A binder for this site on a GNAT-family acetyltransferase from Streptococcus mitis has to satisfy the backbone hydrogen-bonding groups along a strand edge while fitting side chains against nonpolar helix surfaces bordered by charges. Nothing here was measured: every structure and every effect on binding is a computed prediction.

The target sequence was: MLPYANPNYYKWAIYLKENPEQVIGDISIVEMNEDNSSCEIGYVLGKNYWSRGLMTEALKAILDFCFTQTGFQKVKARYTSLNPASGHVMDKTGMSYLKTVANGVERKGYIANLIYYQISGEDR

The starting 94-residue minibinder, the first lead, was: MYYRVEGEVVALEIINNGELWVVMASPPRVLDEEERERVIEELADLMLEYRDELGIEGLSDEQIRAIAKSAFEIGEKARKDAELGEYAPAPEDN

Predicted starting complex, target first:
């Protein structure tokens, strides 16, 4: 049984234990499809906290939560070809390439590909 | 977990992992300013009361109150975005 009565587009605040008064980023469910069997997540981390493995750590915790507490069977994430560093984070959490949507987004006059990654609870 | 705060059901989840606390506090609906402040205060009081069950006994009262406020405000933004039919995709991370 899922622990949430009405799961929706939740957002988790991320804090460093050494300074727990400051939110340094967030992870959010941005889409839920197919009878709530899968979701897509997005994430952001303040630039001062990059390159320390923090988002990888947070994402692993959220993936574990999704598969053990929410009943999701698959979690997807995406990044644009303009920001390949996000793919590196996804690889480190055990997510695998799913698909590329060519020219799937236009941002500030640039057209870019959307690259999707996924992980299923059974494959972890 | 769910808590009743001012007659509203609030979802609260706290994850203790590695160097991080990862906290979600999701309000039941978009609240007006006065309601929001009261709900946040009661949420903080509940977190203080259930400190051991939530696994946050290492945080000070002041830190717990700060987390209650910031996590609730972030969760409220997500609820507001969903009710407006707007999903704010997270920007790409490094």

The first variant combined G18Y and V23F. Binder Gly18, in a loop, had made backbone hydrogen bonds to target Lys17 and Glu57; Val23, in strand 3, had paired with the backbone of target Ala13 and packed against Tyr15. The variant was a much poorer predicted binder. The pose shifted, Tyr18 met target Ala5, and Phe23 found no stable partner, suggesting that at least one ring was too bulky.

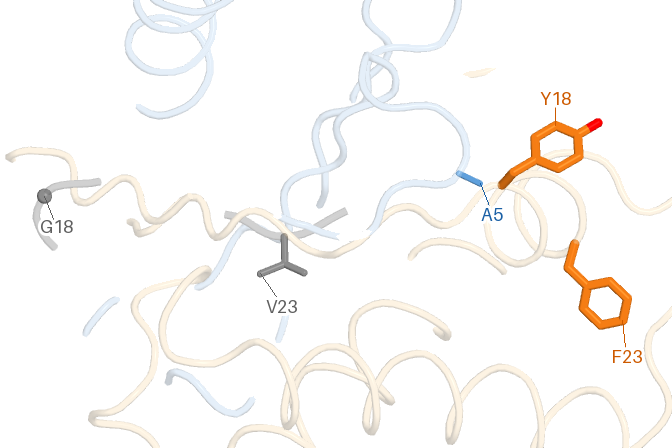
G18Y and V23F near target Ala5, with the old binder overlaid on the new pose; old side chains are gray, new ones orange and target residues blue. Throughout, dashed lines are the polar contacts of just the one model drawn; only those that persist from model to model count as bonds in the text.

E13K and I15V changed strand 2 residues that lay against target helix residues Phe65 and Ala61, respectively. Predicted binding was far weaker. Both contacts survived, but the pose moved and binder Trp21 left target Tyr15. Charge reversal or lost bulk could have been responsible.

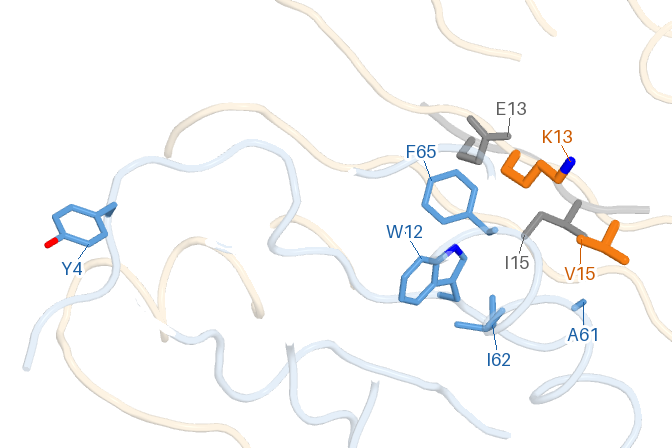
E13K and I15V with target Trp12, Ala61 and Phe65.

I67Y and S70N altered helix 2, where Ile67 touched target Tyr15 and Pro20, and Ser70 hydrogen-bonded to Tyr15. The pair was predicted to be very harmful. No reliable complex emerged; perhaps the larger side chains crowded that tyrosine.

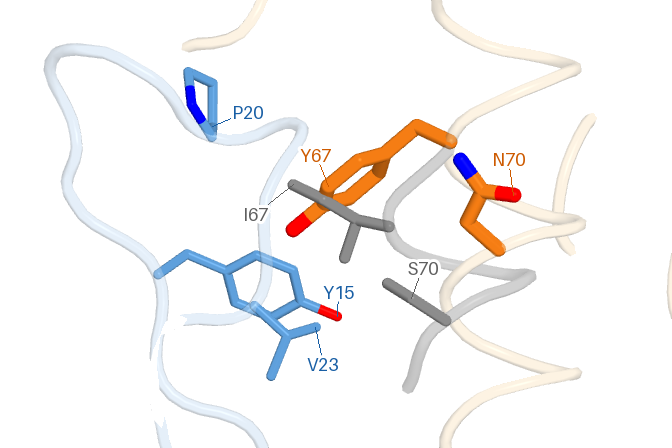
I67Y and S70N overlaid on the lead's pose, beside target Tyr15 and Pro20.

L20S replaced a strand 3 leucine nestled among target Ile14, Leu16, Leu54, Glu57 and Ala58, while A88R replaced a tail residue grazing target Val30. Together they were predicted to be harmless, but the lead was retained. In a shifted pose, Ser20 hydrogen-bonded to target Glu57 and binder Val22 reached target Ala58, possibly offsetting the lost packing. Arg88 had no lasting contact.

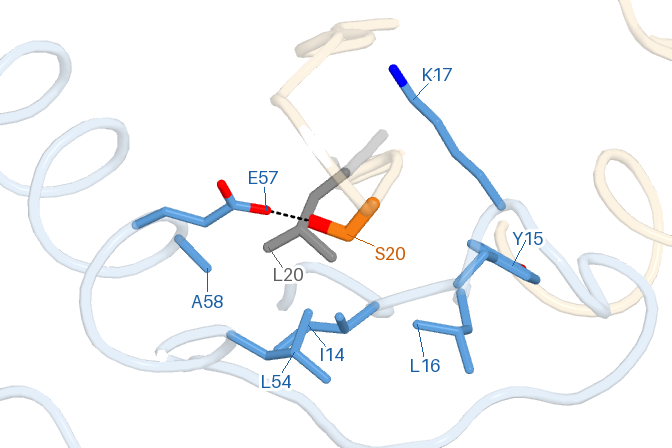
L20S among target Ile14, Leu16, Leu54, Glu57 and Ala58.

In the E13F and A78L variant, the outgoing glutamate had packed against target Phe65, and the helix 2 alanine had brushed target Tyr9 and Lys11. It was predicted to bind more weakly. Phe13 still met target Phe65 and Leu78 only brushed Lys11, so the contacts offered little explanation.

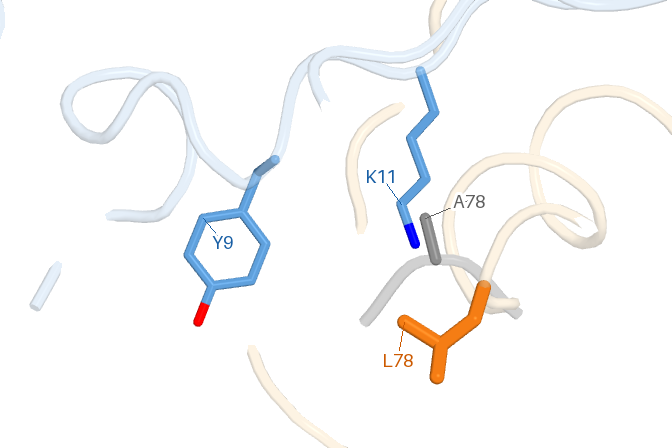
A78L near target Tyr9 and Lys11.

W21Y came with D93A. Binder Trp21 had paired with the backbone of target Tyr15 and packed against Tyr15 and Lys17; Asp93, in the tail, had a backbone hydrogen bond to target Asn83. This was a better predicted binder and became the current lead. Tyr21 kept the pairing and the Lys17 contact, while Ala93 settled against target Tyr43 and Met55. Shedding a charge may have let the tail occupy this nonpolar surface, though neither mutation was tested alone.

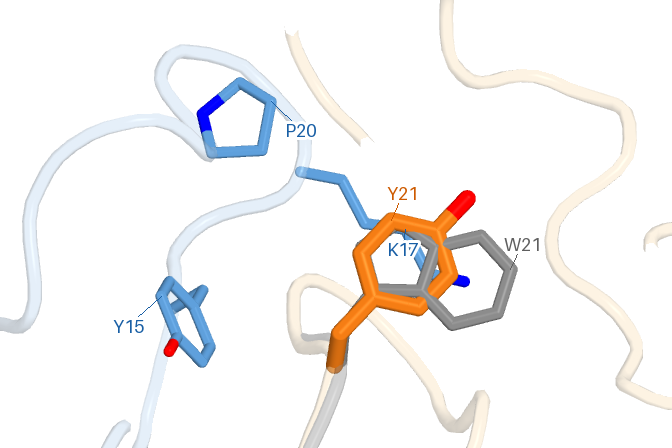
W21Y with target Tyr15, Lys17 and Pro20.

N17S shortened a strand 2 residue lightly touching target Lys17, Glu57 and Ala61, and L20N made the leucine between the target's strand and helix polar. Predicted binding weakened. Ser17 remained peripheral; Asn20 kept target Ile14 and hydrogen-bonded to Glu57 and the Leu54 backbone. These bonds may not have repaid the lost packing, although serine at position 20 had been tolerated.

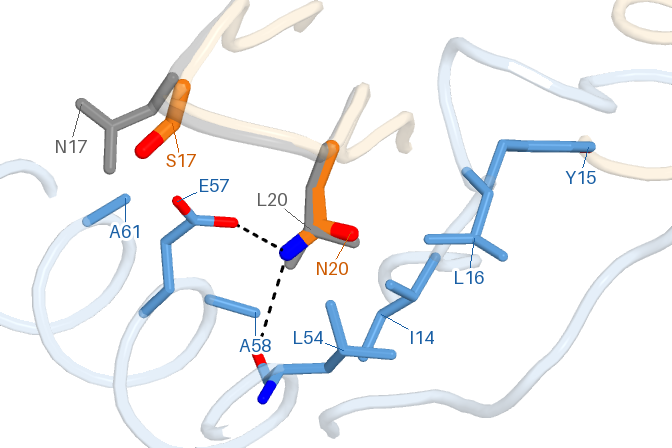
N17S and L20N with target Ile14, Leu54, Glu57 and Ala61.

V23Y changed the valine beside target Ala13 and Tyr15, and E92Q neutralized a tail glutamate salt-bridged to target Arg107. The result was a far poorer predicted binder, without a dependable pose. As with phenylalanine, a ring at position 23 may not have fitted, but the lost charge could also have mattered.

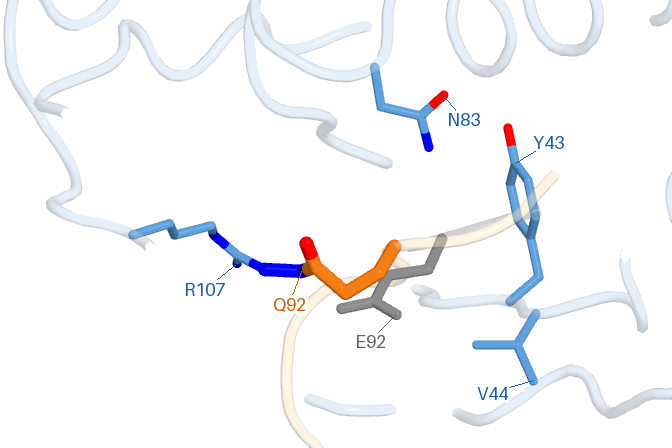
E92Q near target Tyr43 and Arg107.

Y21S and V23T replaced the residues paired with target Tyr15 and Ala13, whose side chains covered target Lys17 and Tyr15, respectively. This variant was predicted to bind much more weakly and could not be placed with confidence. Small hydroxyl-bearing side chains probably gave the paired strands too little nonpolar cover.

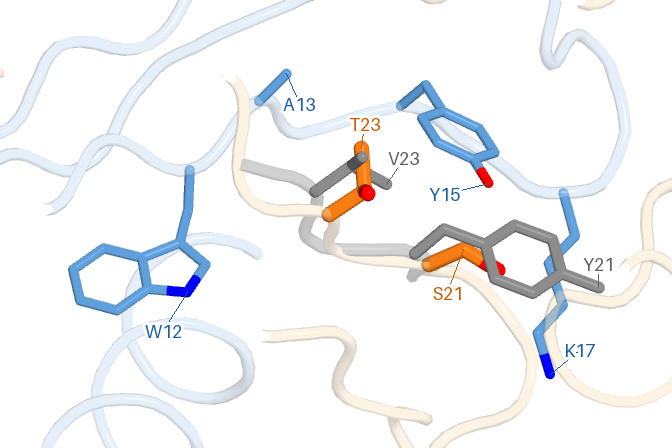
Y21S and V23T opposite target Ala13, Tyr15 and Lys17.

Y2V removed a strand 1 ring resting on target Leu2, and A88L enlarged the alanine near target Val30. Predicted binding was essentially unchanged, and the lead stood. Val2 had no steady partner and Leu88 merely grazed target Arg78, suggesting that both positions were peripheral.

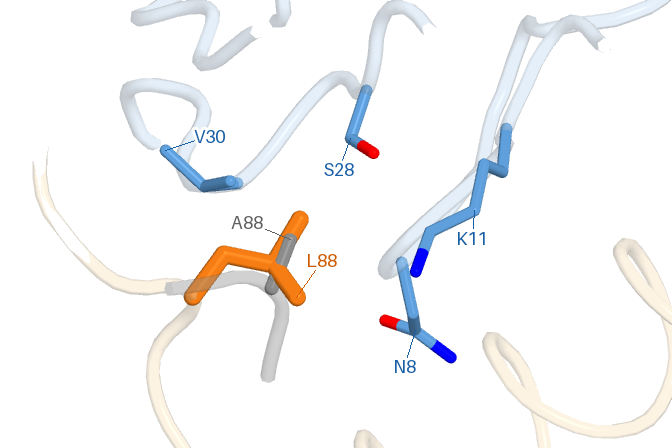
A88L near target Lys11 and Val30.

Y2I and E13Y revisited the residues touching target Leu2 and Phe65. They were predicted to be strongly harmful, and no credible pose remained. Since valine had been tolerated at position 2, suspicion fell on Tyr13, though it was not isolated.

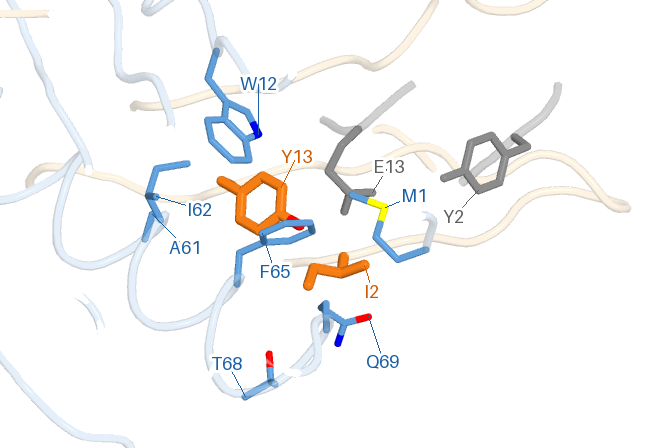
Y2I and E13Y overlaid on the lead's pose, near target Met1, Trp12 and Phe65.

Y87S and A88E changed tail residues that both skimmed target Val30. The variant was predicted to bind about as tightly as the lead and was not adopted. Ser87 lost contact, while Glu88 formed a salt bridge with target Lys11; exposed ion pairs often gain little because water competes for them.

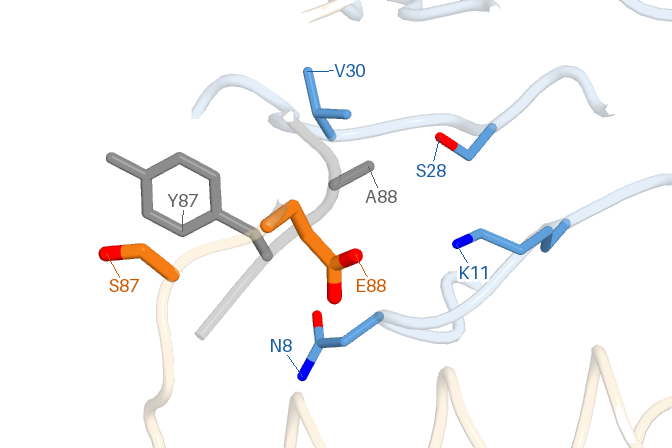
Y87S and A88E near target Lys11 and Val30.

L20M altered the leucine lodged by target Ile14, Leu16 and Leu54, while A82I enlarged a helix 2 alanine resting on target Tyr9. This was a poorer predicted binder. The pose shifted, Met20 traded target Leu16 for Tyr15, and Ile82 lost Tyr9. Either side chain may have fitted less well.

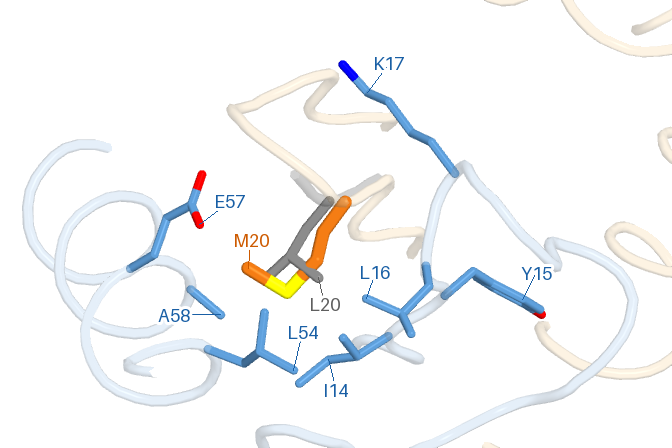
L20M among target Ile14, Tyr15, Leu16 and Leu54.

V22I was paired with P91S. Val22, in strand 3, had packed against target Trp12 and Ile62, and Pro91, in the tail, against target Gly42 and Tyr43. The variant was predicted to bind more tightly and became the current lead. Ile22 touched target Trp12 and Ala58; Ser91 hydrogen-bonded to the backbones of target Tyr43 and Arg78, and through its own backbone to Ser86. Fuller packing, or the backbone NH that proline lacks, could explain the gain.

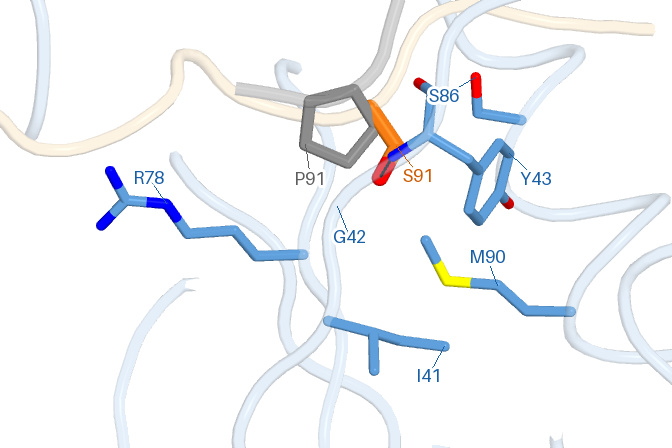
P91S with target Tyr43, Arg78 and Ser86.

I15F and A88P replaced an isoleucine now against target Trp12 and Ala61 and an alanine against target Val30. The pair was predicted to be harmless, and the lead stayed. Phe15 reached target Trp12, Ile62 and Phe65, but binder Glu13 lost Trp12, perhaps an even exchange. Pro88 kept target Val30 and added a backbone hydrogen bond to Arg78.

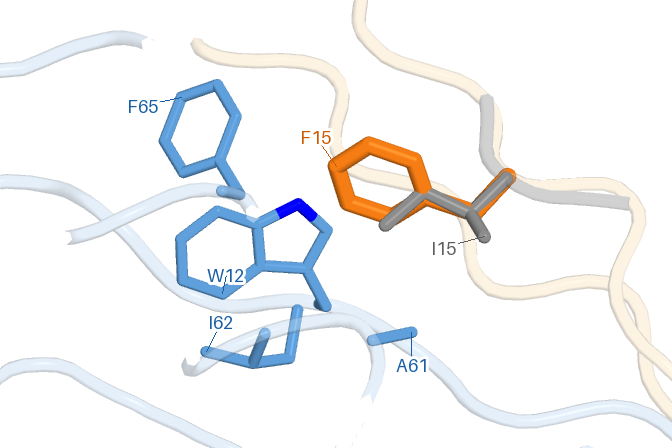
I15F with target Trp12, Ala61, Ile62 and Phe65.

Y21V removed the ring lying on target Lys17, and P89Y replaced a tail proline just touching target Arg107. Predicted binding fell sharply, with no trustworthy pose. Together with the serine variant, this hinted that position 21 needed an aromatic side chain, although Tyr89 might also have disrupted the tail.

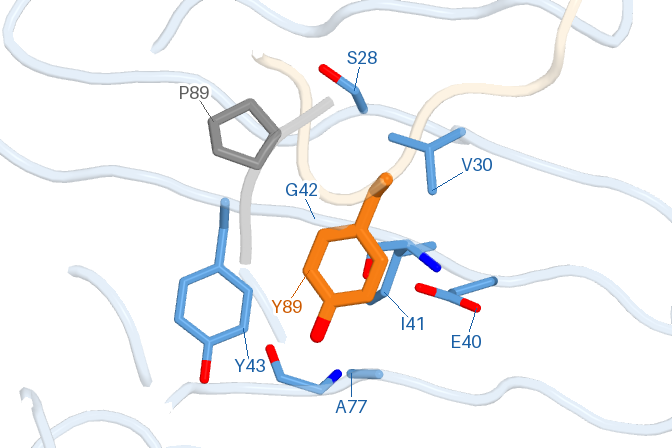
P89Y overlaid on the lead's pose, near target Glu40, Tyr43 and Arg78.

S70D and A82L changed the helix 2 serine hydrogen-bonded to target Tyr15 and the alanine on target Tyr9. The variant was predicted to bind more weakly. Asp70 only grazed Tyr15, Leu82 lost Tyr9, and binder Gln63 left target Pro20 and Glu21, suggesting that the helix had loosened.

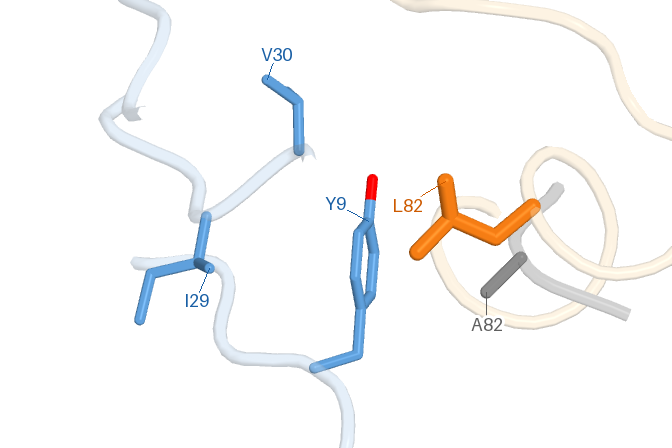
A82L near target Tyr9 and Val30.

P28R changed a loop residue without a regular target partner, and S91A removed the hydroxyl bonded to the backbone of target Tyr43. The variant was neither a better nor a poorer predicted binder and was not kept. Arg28 stayed uninvolved; Ala91 retained the packing on target Tyr43 and the backbone bond to Ser86. The hydroxyl therefore seemed dispensable, pointing to proline removal or Ile22 as the source of the earlier gain.

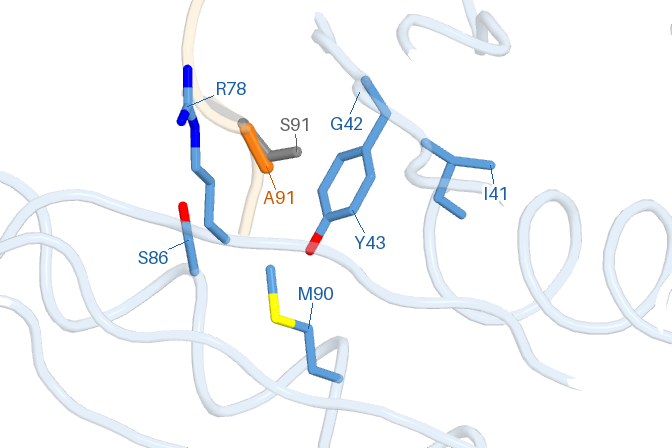
S91A with target Tyr43, Arg78 and Ser86.

The best design carried W21Y, V22I, P91S and D93A. It had a confidently modelled interface and was a far better predicted binder than the start.

Its sequence was: MYYRVEGEVVALEIINNGELYIVMASPPRVLDEEERERVIEELADLMLEYRDELGIEGLSDEQIRAIAKSAFEIGEKARKDAELGEYAPASEAN

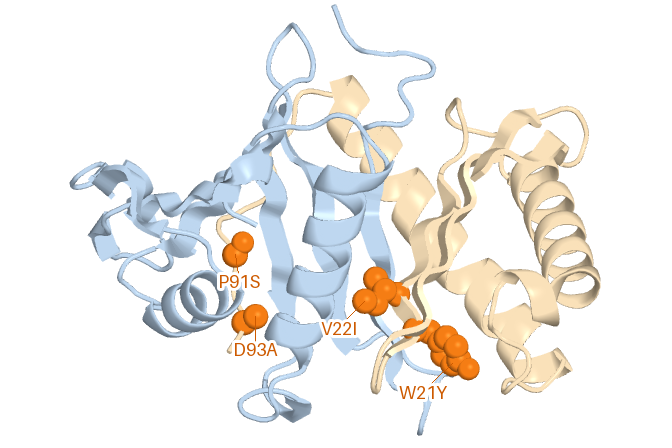
The final complex, with the target pale blue, the binder pale orange and side chains that differ from the start as orange spheres.

For this target, the predictions favor a binder strand whose positions 19, 21 and 23 pair with target Lys17, Tyr15 and Ala13. They favor an aromatic residue at binder position 21, isoleucine at 22 against target Trp12, and valine at 23. Leucine suits position 20, though serine was tolerated. Along binder helix 2, they favor keeping Ile67 and Ser70 beside target Tyr15 and a small Ala82 against target Tyr9. In the tail, they favor serine or alanine at 91 and alanine at 93 near target Tyr43, while position 88 accepts varied chemistry.

Because mutations came in pairs, individual preferences remain inferences. With that caveat, the predictions favor avoiding rings at binder positions 13 and 23, lysine at 13, small side chains at 21, and larger ones at 70 and 82.